Mutating a minibinder against a bacterial LuxR-type domain

A methionine at the end of a helix, the only sulfur-bearing residue of the site, marked the surface studied here. The target was a bacterial HTH luxR-type domain-containing protein, and the binder was a 75-residue minibinder. All structures were computer models, and all effects on binding were predicted from them rather than measured.

Target sequence: MAHSRGNTALTFEPVESGRKQASQITPRQSQILKMVAMGHTNREIAVSLKISVRTVEVHRFNLMRRLNARNVAQLLRQSLRHGLLPASFGKR

Starting binder sequence: SPEEAAREFARRAKRLIRIFAEEGADDGSPPNEIDITIDIIVNMQISFLKEEFGDYLSDEQIAEIAESAKAEVLQ

Predicted structure:
């Protein structure tokens, strides 16, 4: 009847969605995220990556959706939270 | 050059401080959201500076650039 209590320690921790999001952004999204974190405009990013501004906008939009961000500040907060940006997190 | 790196660092830090002041100050986020401080912004830019200029600048030079720029930004 109650032999399932042993599965309470099913270690829910290993399947954290934050870890999944951090490991699944594309290399291009990572490049763009870093350039956004450097304060670069979409035009500066497009020049650096040799792609169109429109393409940068699409990548940035998809990145913001993946991280559930509505603006750049939220994007950067979520990126730091998920370990996608170097910020000596943990040494706060 | 070290001078160019210092100017770029300060420019990036100032832009980010503006972004966080204007866009992300209070949006009703959960209470455990990461607070973005000037120290976090500076540390993030130090890491980028090391990646970009690490072949030309020592860690000590990078730290001096960051400290000088941090002082300028706090004005």
């Amino acid at each position: 009847m109650a032999h399932s209590r042993g599965n309470t320690a099913l270690t829910f921790e290993p399947v954290e969605s934050g870890r999944k999001q951090a490991s699944q952004i594309t290399p291009r999204q990572s490049q763009i995220l870093k350039m956004v974190a450097m304060g670069h405009t979409n035009r500066e990013i497009a020049v650096s990556l040799k792609i169109s501004v429109r393409t940068v906008e699409v990548h940035r939009f998809n990145l913001m959706r993946r991280l559930n961000a509505r603006n750049v500040a939220q994007l950067l907060r979520q990126s730091l939270r998920h370990g996608l940006l170097p910020a000596s997190f943990g040494k706060r | 050059s070290p001078e160019e790196a210092a100017r770029e660092f300060a420019r990036r830090a100032k832009r980010l401080i503006r972004i966080f002041a204007e866009e992300g100050a209070d949006d009703g986020s959960p209470p455990n959201e990461i607070d973005i401080t000037i120290d976090i912004i500076v540390n993030m830019q130090i890491s980028f500076l090391k990646e970009e200029f690490g072949d030309y600048l020592s860690d000590e030079q990078i730290a001096e650039i960051a400290e000088s720029a941090k002082a300028e930004v706090l004005q």

The starting design, which met the target through its first and second helices, served as the initial reference. Each mutant of the binder was built on the current reference and replaced it only if predicted to be better.

The first mutant combined Gly24 to Ser in helix 1 with Gln45 to Leu, Ser47 to Ala and Glu52 to Gln in helix 2. Gln45 had hydrogen-bonded to the backbone of target Ala37, while the others only grazed the target. Predicted affinity worsened, and no reliable pose emerged. Leucine's inability to form that bond may have contributed.

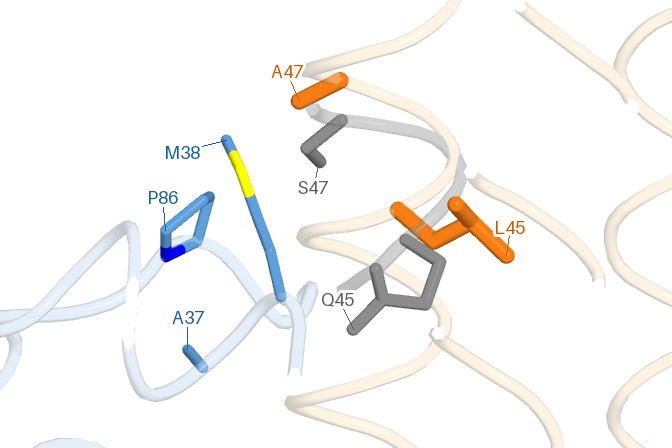
Ser47 to Ala and Gln45 to Leu are laid onto the earlier pose near target Ala37, Met38 and Pro86, with old side chains gray, new ones orange and target residues blue. Throughout, dashed lines are the polar contacts of just the one model drawn; the discussion ignores those that don't recur across predictions.

Glu23 to Gln altered a helix 1 residue that lay against target Asn71 and hydrogen-bonded to the backbone of Val72. In the model, binding appeared essentially unaffected. The glutamine stayed against Asn71 and bonded to the target backbone at Val72 and Ala73, suggesting that a neutral amide could stand in for the carboxylate.

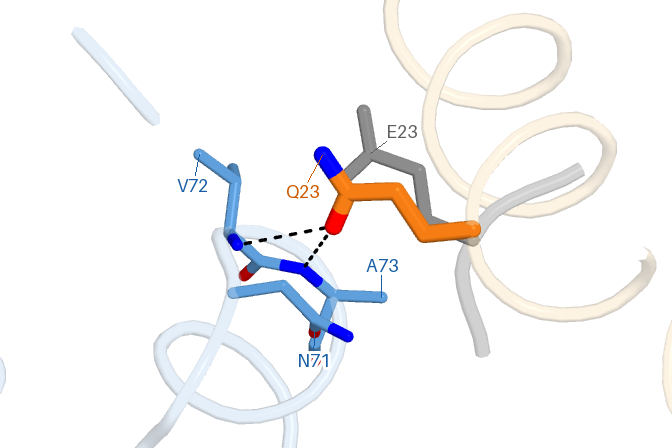
Glu23 to Gln is shown with target Asn71, Val72 and Ala73.

Glu23 to Phe, at the same position, was paired with Glu33 to Phe in helix 2, where the glutamate had formed a salt bridge with target Arg81. This interface was predicted to bind worse, and the binder could not be placed with confidence. Removing polar groups that had partners on the target was a plausible cause.

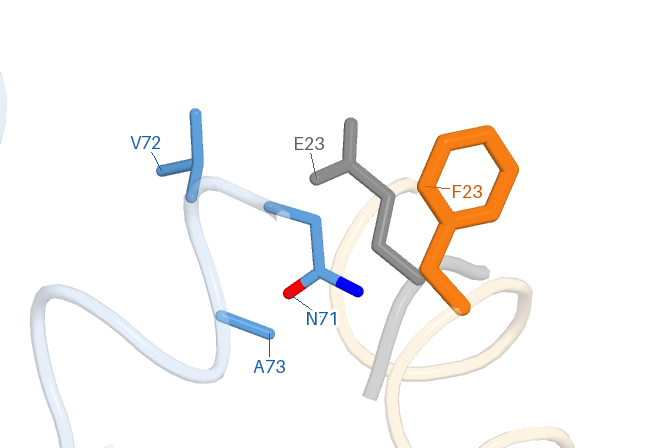
Glu23 to Phe is shown with target Asn71, Val72 and Ala73.

The next mutant carried Leu16 to Thr and Phe20 to Val in helix 1, with Ile46 to Lys and Ser47 to His in helix 2. On the target, Leu16 had brushed the region around Ala37, Phe20 had rested on Ala73 and Leu76, and Ser47 had grazed Pro86; Ile46 had no stable partner. The model suggested a far higher affinity, and this mutant became the reference.

Thr16 hydrogen-bonded to the target backbone at Ala37 and Gly39, while Val20 kept contact with Ala73 and binder Ile41 took over Leu76. Lys46 and His47 both reached target Phe89, and His47 also met Pro86. A small hydroxyl side chain probably suited the backbone exposed at the end of the target helix, and the new side chains on helix 2 offered surface to the loop rings, although no single mutation could be credited.

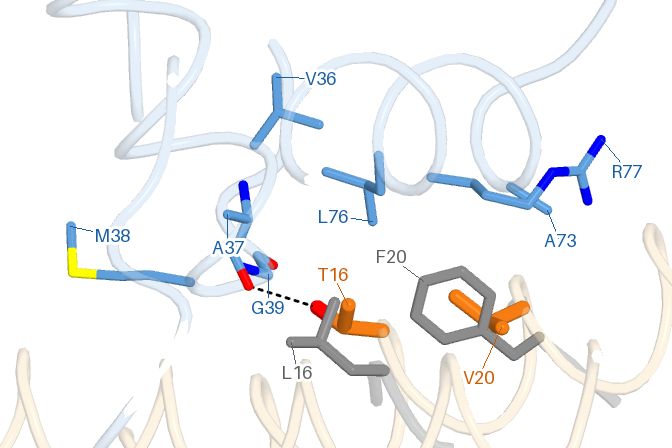
Leu16 to Thr and Phe20 to Val are shown with target Val36 to Gly39, Ala73, Leu76 and Arg77.

Lys50 to Arg changed a helix 2 residue that lay against target Phe89. The resulting sequence was predicted to bind more loosely. Arg50 found no lasting partner, and binder Lys46 also left Phe89, although Met44 gained it. Since charge was conserved, the broader guanidinium group may have fitted poorly beside the ring.

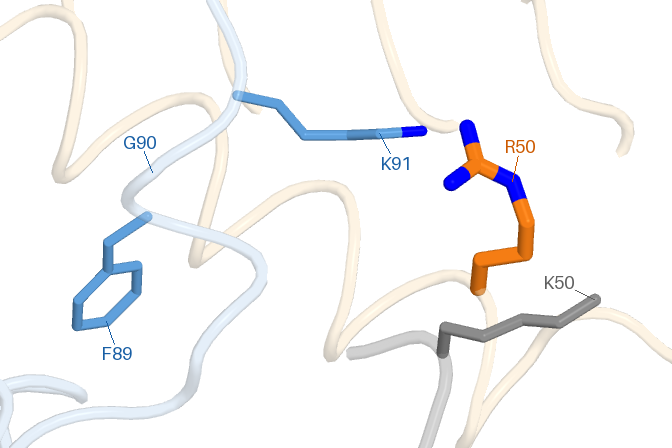
Lys50 to Arg is shown with target Phe89, Gly90 and Lys91.

Asp27 to Ser in helix 1 was combined with Ile41 to Tyr, Met44 to Phe and Phe48 to Lys in helix 2. Asp27 had hydrogen-bonded to target Asn71 and Gln74, and the others had covered a nonpolar target patch comprising Ala37, Met38, Leu76, Leu80, Leu85 and Pro86. Computed binding trailed the reference by a wide margin, with no dependable pose. Added bulk and charge probably suited that patch badly, and the shorter serine may have compounded the loss.

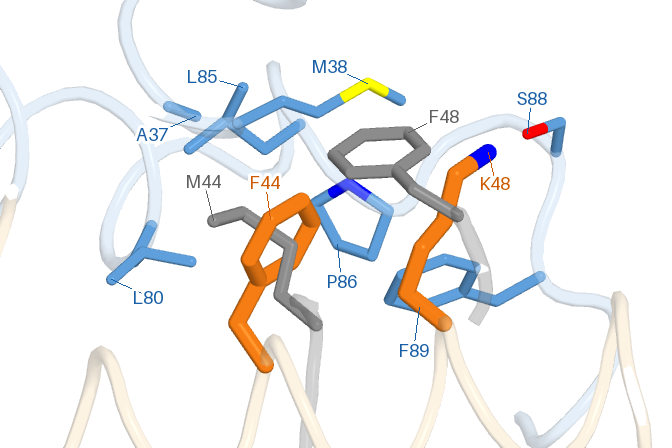
Met44 to Phe and Phe48 to Lys are shown with target residues including Ala37, Met38, Leu85 and Pro86.

Ile19 to Asn was tested with Glu33 to Gln. Ile19, in helix 1, had packed against target Val72, whereas Glu33 by now had no steady partner. Predicted affinity fell sharply. Neither new residue held a contact, which pointed to lost hydrophobic packing at position 19 as the likelier cause.

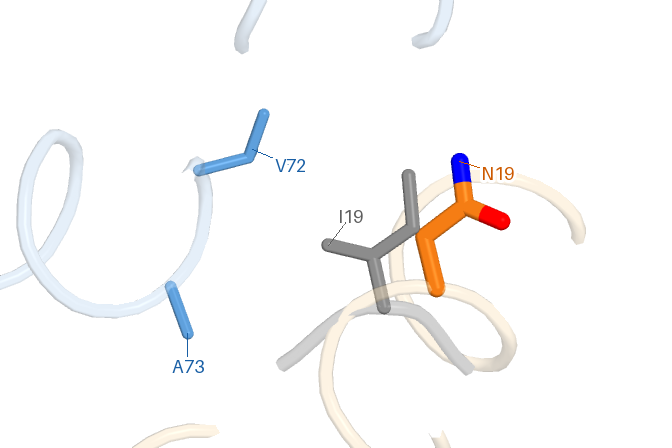
Ile19 to Asn is shown with target Val72 and Ala73.

Thr37 to Asp replaced a helix 2 residue that had only skimmed target Arg77. As modelled, it appeared to enhance binding, and it was carried forward. Asp37 formed a salt bridge with Arg77, so the gain most likely came from giving that positive side chain a complementary charge.

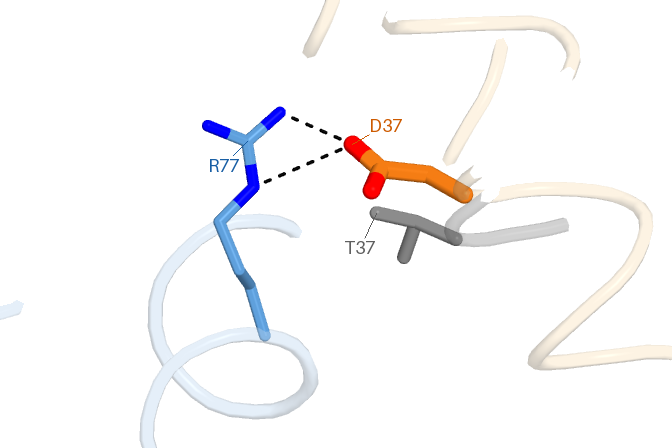
Thr37 to Asp is shown with target Arg77.

His47 to Ser and Phe48 to Tyr altered neighbours in helix 2. Both had touched target Pro86, and Phe48 had also covered Lys34, Ala37 and Met38. The interface was predicted to bind far worse. Ser47 kept Pro86 and bonded to the backbone of target Ser88, while Tyr48 exchanged Ala37 for Leu85, which binder Met44 lost. The tyrosine hydroxyl may have been costly to bury, but the contacts did not explain so large a decline.

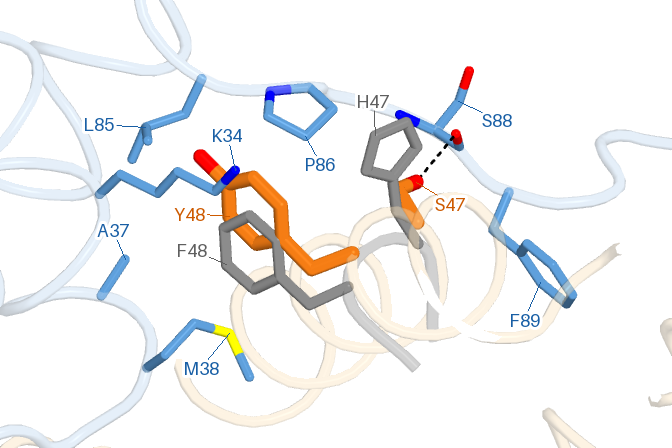
Phe48 to Tyr and His47 to Ser are shown with target residues including Lys34, Ala37, Met38, Pro86 and Ser88.

Arg12 to His and Gly24 to Ser both lay in helix 1, where Arg12 had rested on target Gly39 and His40 and Gly24 had scarcely reached Ala73. The model put affinity higher than before, and this mutant became the reference. His12 kept the arginine's partners and added a hydrogen bond to target Glu44, while Ser24 bonded to target Arg77. Either addition could have accounted for the gain.

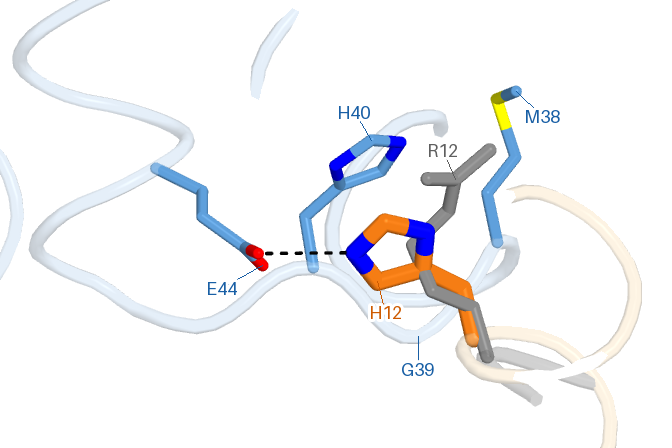
Arg12 to His is shown with target Met38, Gly39, His40 and Glu44.

Glu23 to Gln then returned alongside Ser29 to Tyr. Glu23 had been contacting target Asn71 and the backbone of Val72 and Ala73, and Ser29, in a binder loop, had no regular partner. This sequence was expected to bind less tightly. Gln23 preserved the glutamate's contacts and Tyr29 lay against target Arg77, but binder Arg15 and Phe48 lost Thr41 and Ala37, respectively. The added ring may have shifted the binder's seating.

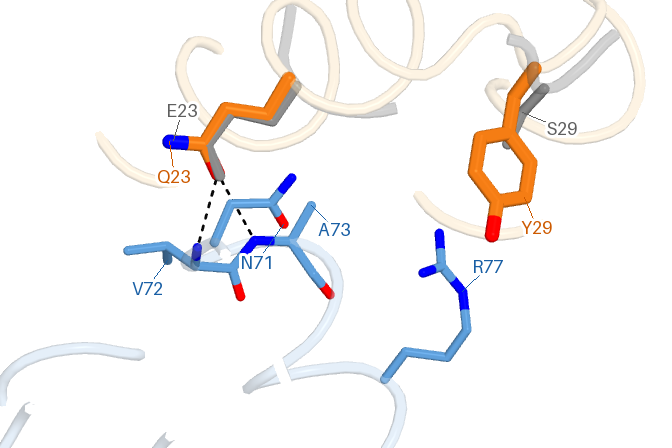
Glu23 to Gln and Ser29 to Tyr are shown with target Asn71, Val72, Ala73 and Arg77.

Glu23 to Leu changed that same backbone-bonding glutamate alone. Predicted binding fell far behind the reference, and no trustworthy pose was obtained. Leucine has a similar size but no polar group, so hydrogen bonding at the start of this target helix was probably the essential feature.

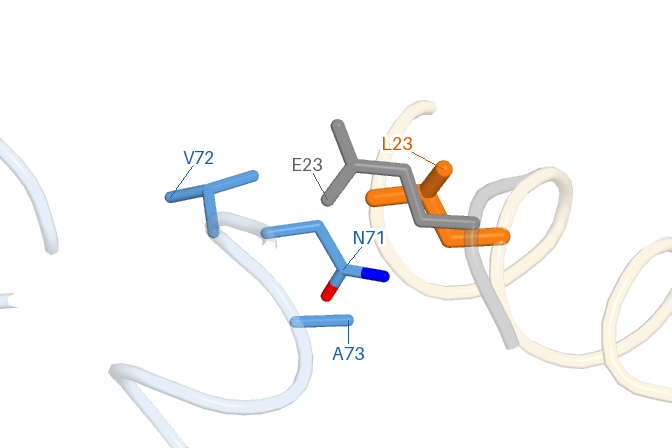
Glu23 to Leu is shown with target Asn71, Val72 and Ala73.

Glu23 to Gln, beside target Asn71, was next paired with Glu64 to Ala, at a helix 3 position without steady target contact. Computed affinity was roughly maintained, and the reference was kept. Gln23 again reproduced the glutamate's contacts and Ala64 held none, consistent with an interface that had changed little.

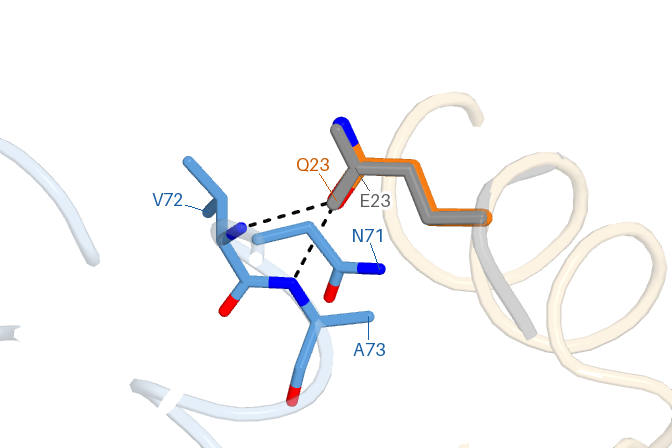
Glu23 to Gln is shown beside target Asn71, Val72 and Ala73.

Arg15 to Pro in helix 1 was combined with Ile62 to Arg in helix 3. Arg15 had bonded to the target backbone at Gly39 and His40 and touched Thr41, while Ile62 had rested on Phe89. The modelled pair appeared to impair binding severely, leaving the pose uncertain. Proline could not supply those bonds and probably distorted the helix, although lost packing at Phe89 may also have mattered.

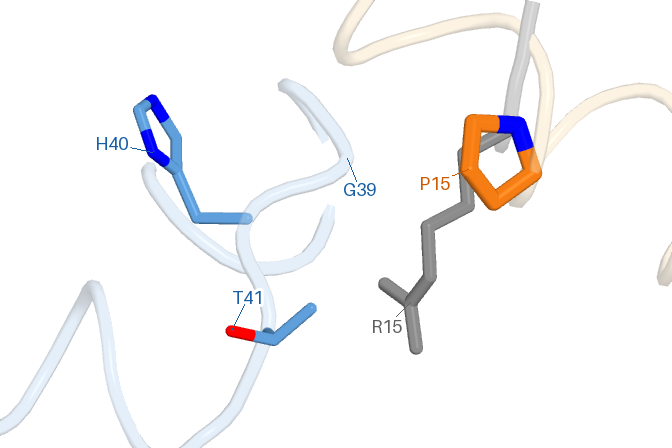
Arg15 to Pro is laid onto the earlier pose beside target Gly39, His40 and Thr41.

Met44 to Phe was then examined alone, at the helix 2 position touching target Ala37, Leu85 and Pro86. The predicted interface bound far worse. Phe44 kept the same partners, but contacts shifted elsewhere, and binder Thr16 and Ser24 lost their hydrogen bonds to Ala37 and Arg77, respectively. The rigid ring may have displaced helix 1 from a fit that flexible methionine allowed.

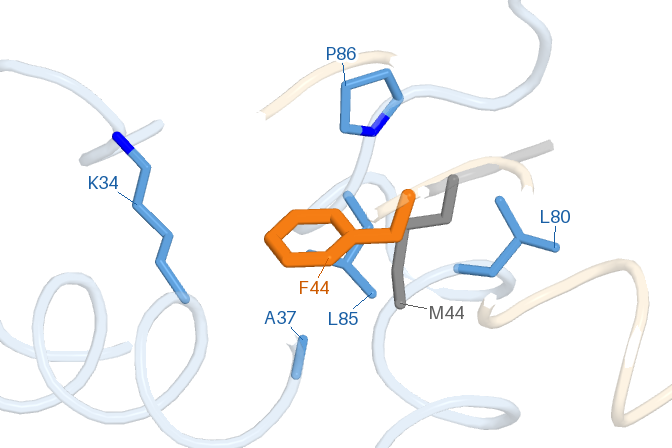
Met44 to Phe is shown with target Lys34, Ala37, Leu80, Leu85 and Pro86.

Another mutant combined Met44 to Gln, Lys46 to Arg, His47 to Asn and Phe48 to Trp. These helix 2 residues had together spanned the target from Lys34, Ala37 and Met38 to the loop bearing Pro86 and Phe89. The model indicated a much lower affinity. Gln44 traded packing for a bond to the Pro86 backbone, Arg46 lost Phe89, Asn47 merely brushed target Ala87, and Trp48 left Lys34 and Pro86 for Leu85 and Phe89. Disrupted nonpolar packing was the likely cause, though it could not be assigned to one mutation.

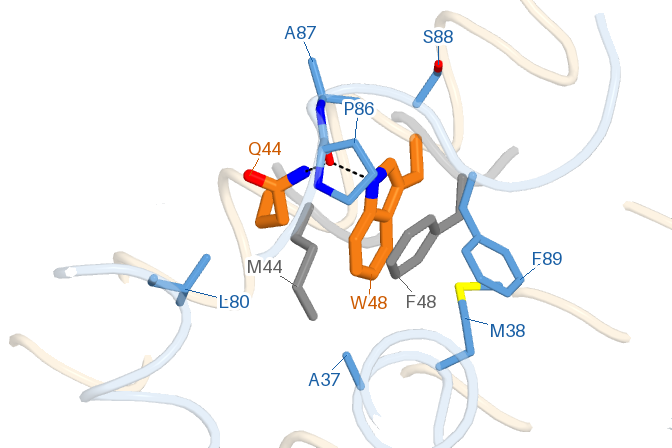
Phe48 to Trp and Met44 to Gln are shown with target residues including Ala37, Met38, Pro86 and Phe89.

The best design therefore carried Arg12 to His, Leu16 to Thr, Phe20 to Val, Gly24 to Ser, Thr37 to Asp, Ile46 to Lys and Ser47 to His. Its interface was modelled with confidence, and it was predicted to bind far better than the starting design.

Final binder sequence: SPEEAAREFARHAKRTIRIVAEESADDGSPPNEIDIDIDIIVNMQKHFLKEEFGDYLSDEQIAEIAESAKAEVLQ

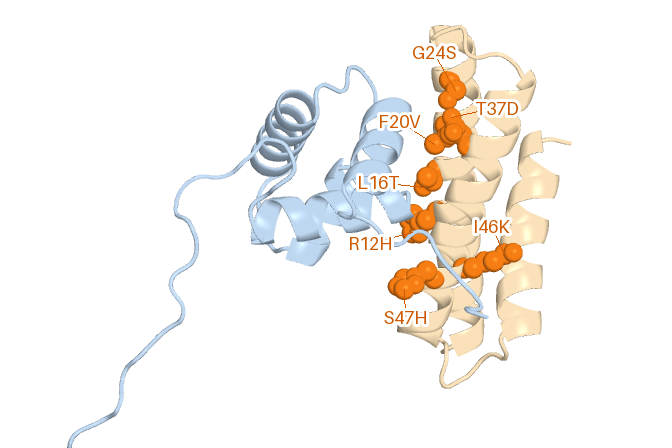
The final complex is shown with the target pale blue, the binder pale orange and the side chains that differ from the start as orange spheres.

On binder helix 1, the predictions favored side chains that could hydrogen-bond to exposed target backbone: Arg15 and Thr16 near target Gly39, and Glu or Gln at position 23 near Val72. His12, Ser24 and Asp27 supplied partners for polar target side chains, while aliphatic Ile19 and Val20 covered Val72 and Ala73. On helix 2, they favored an acid at position 37 opposite target Arg77, with Ile41, flexible Met44 and Phe48 on the nonpolar patch and Gln45 bonded to the Ala37 backbone. Binder Lys46, His47, Lys50 and Ile62 lined the target loop from Pro86 to Phe89.

The clearest changes to avoid, each disfavored on its own, were leucine at position 23, phenylalanine at 44 and arginine at 50. Combined mutations also argued, less directly, against proline at 15, a polar residue at 19 and any of the tested replacements for Phe48.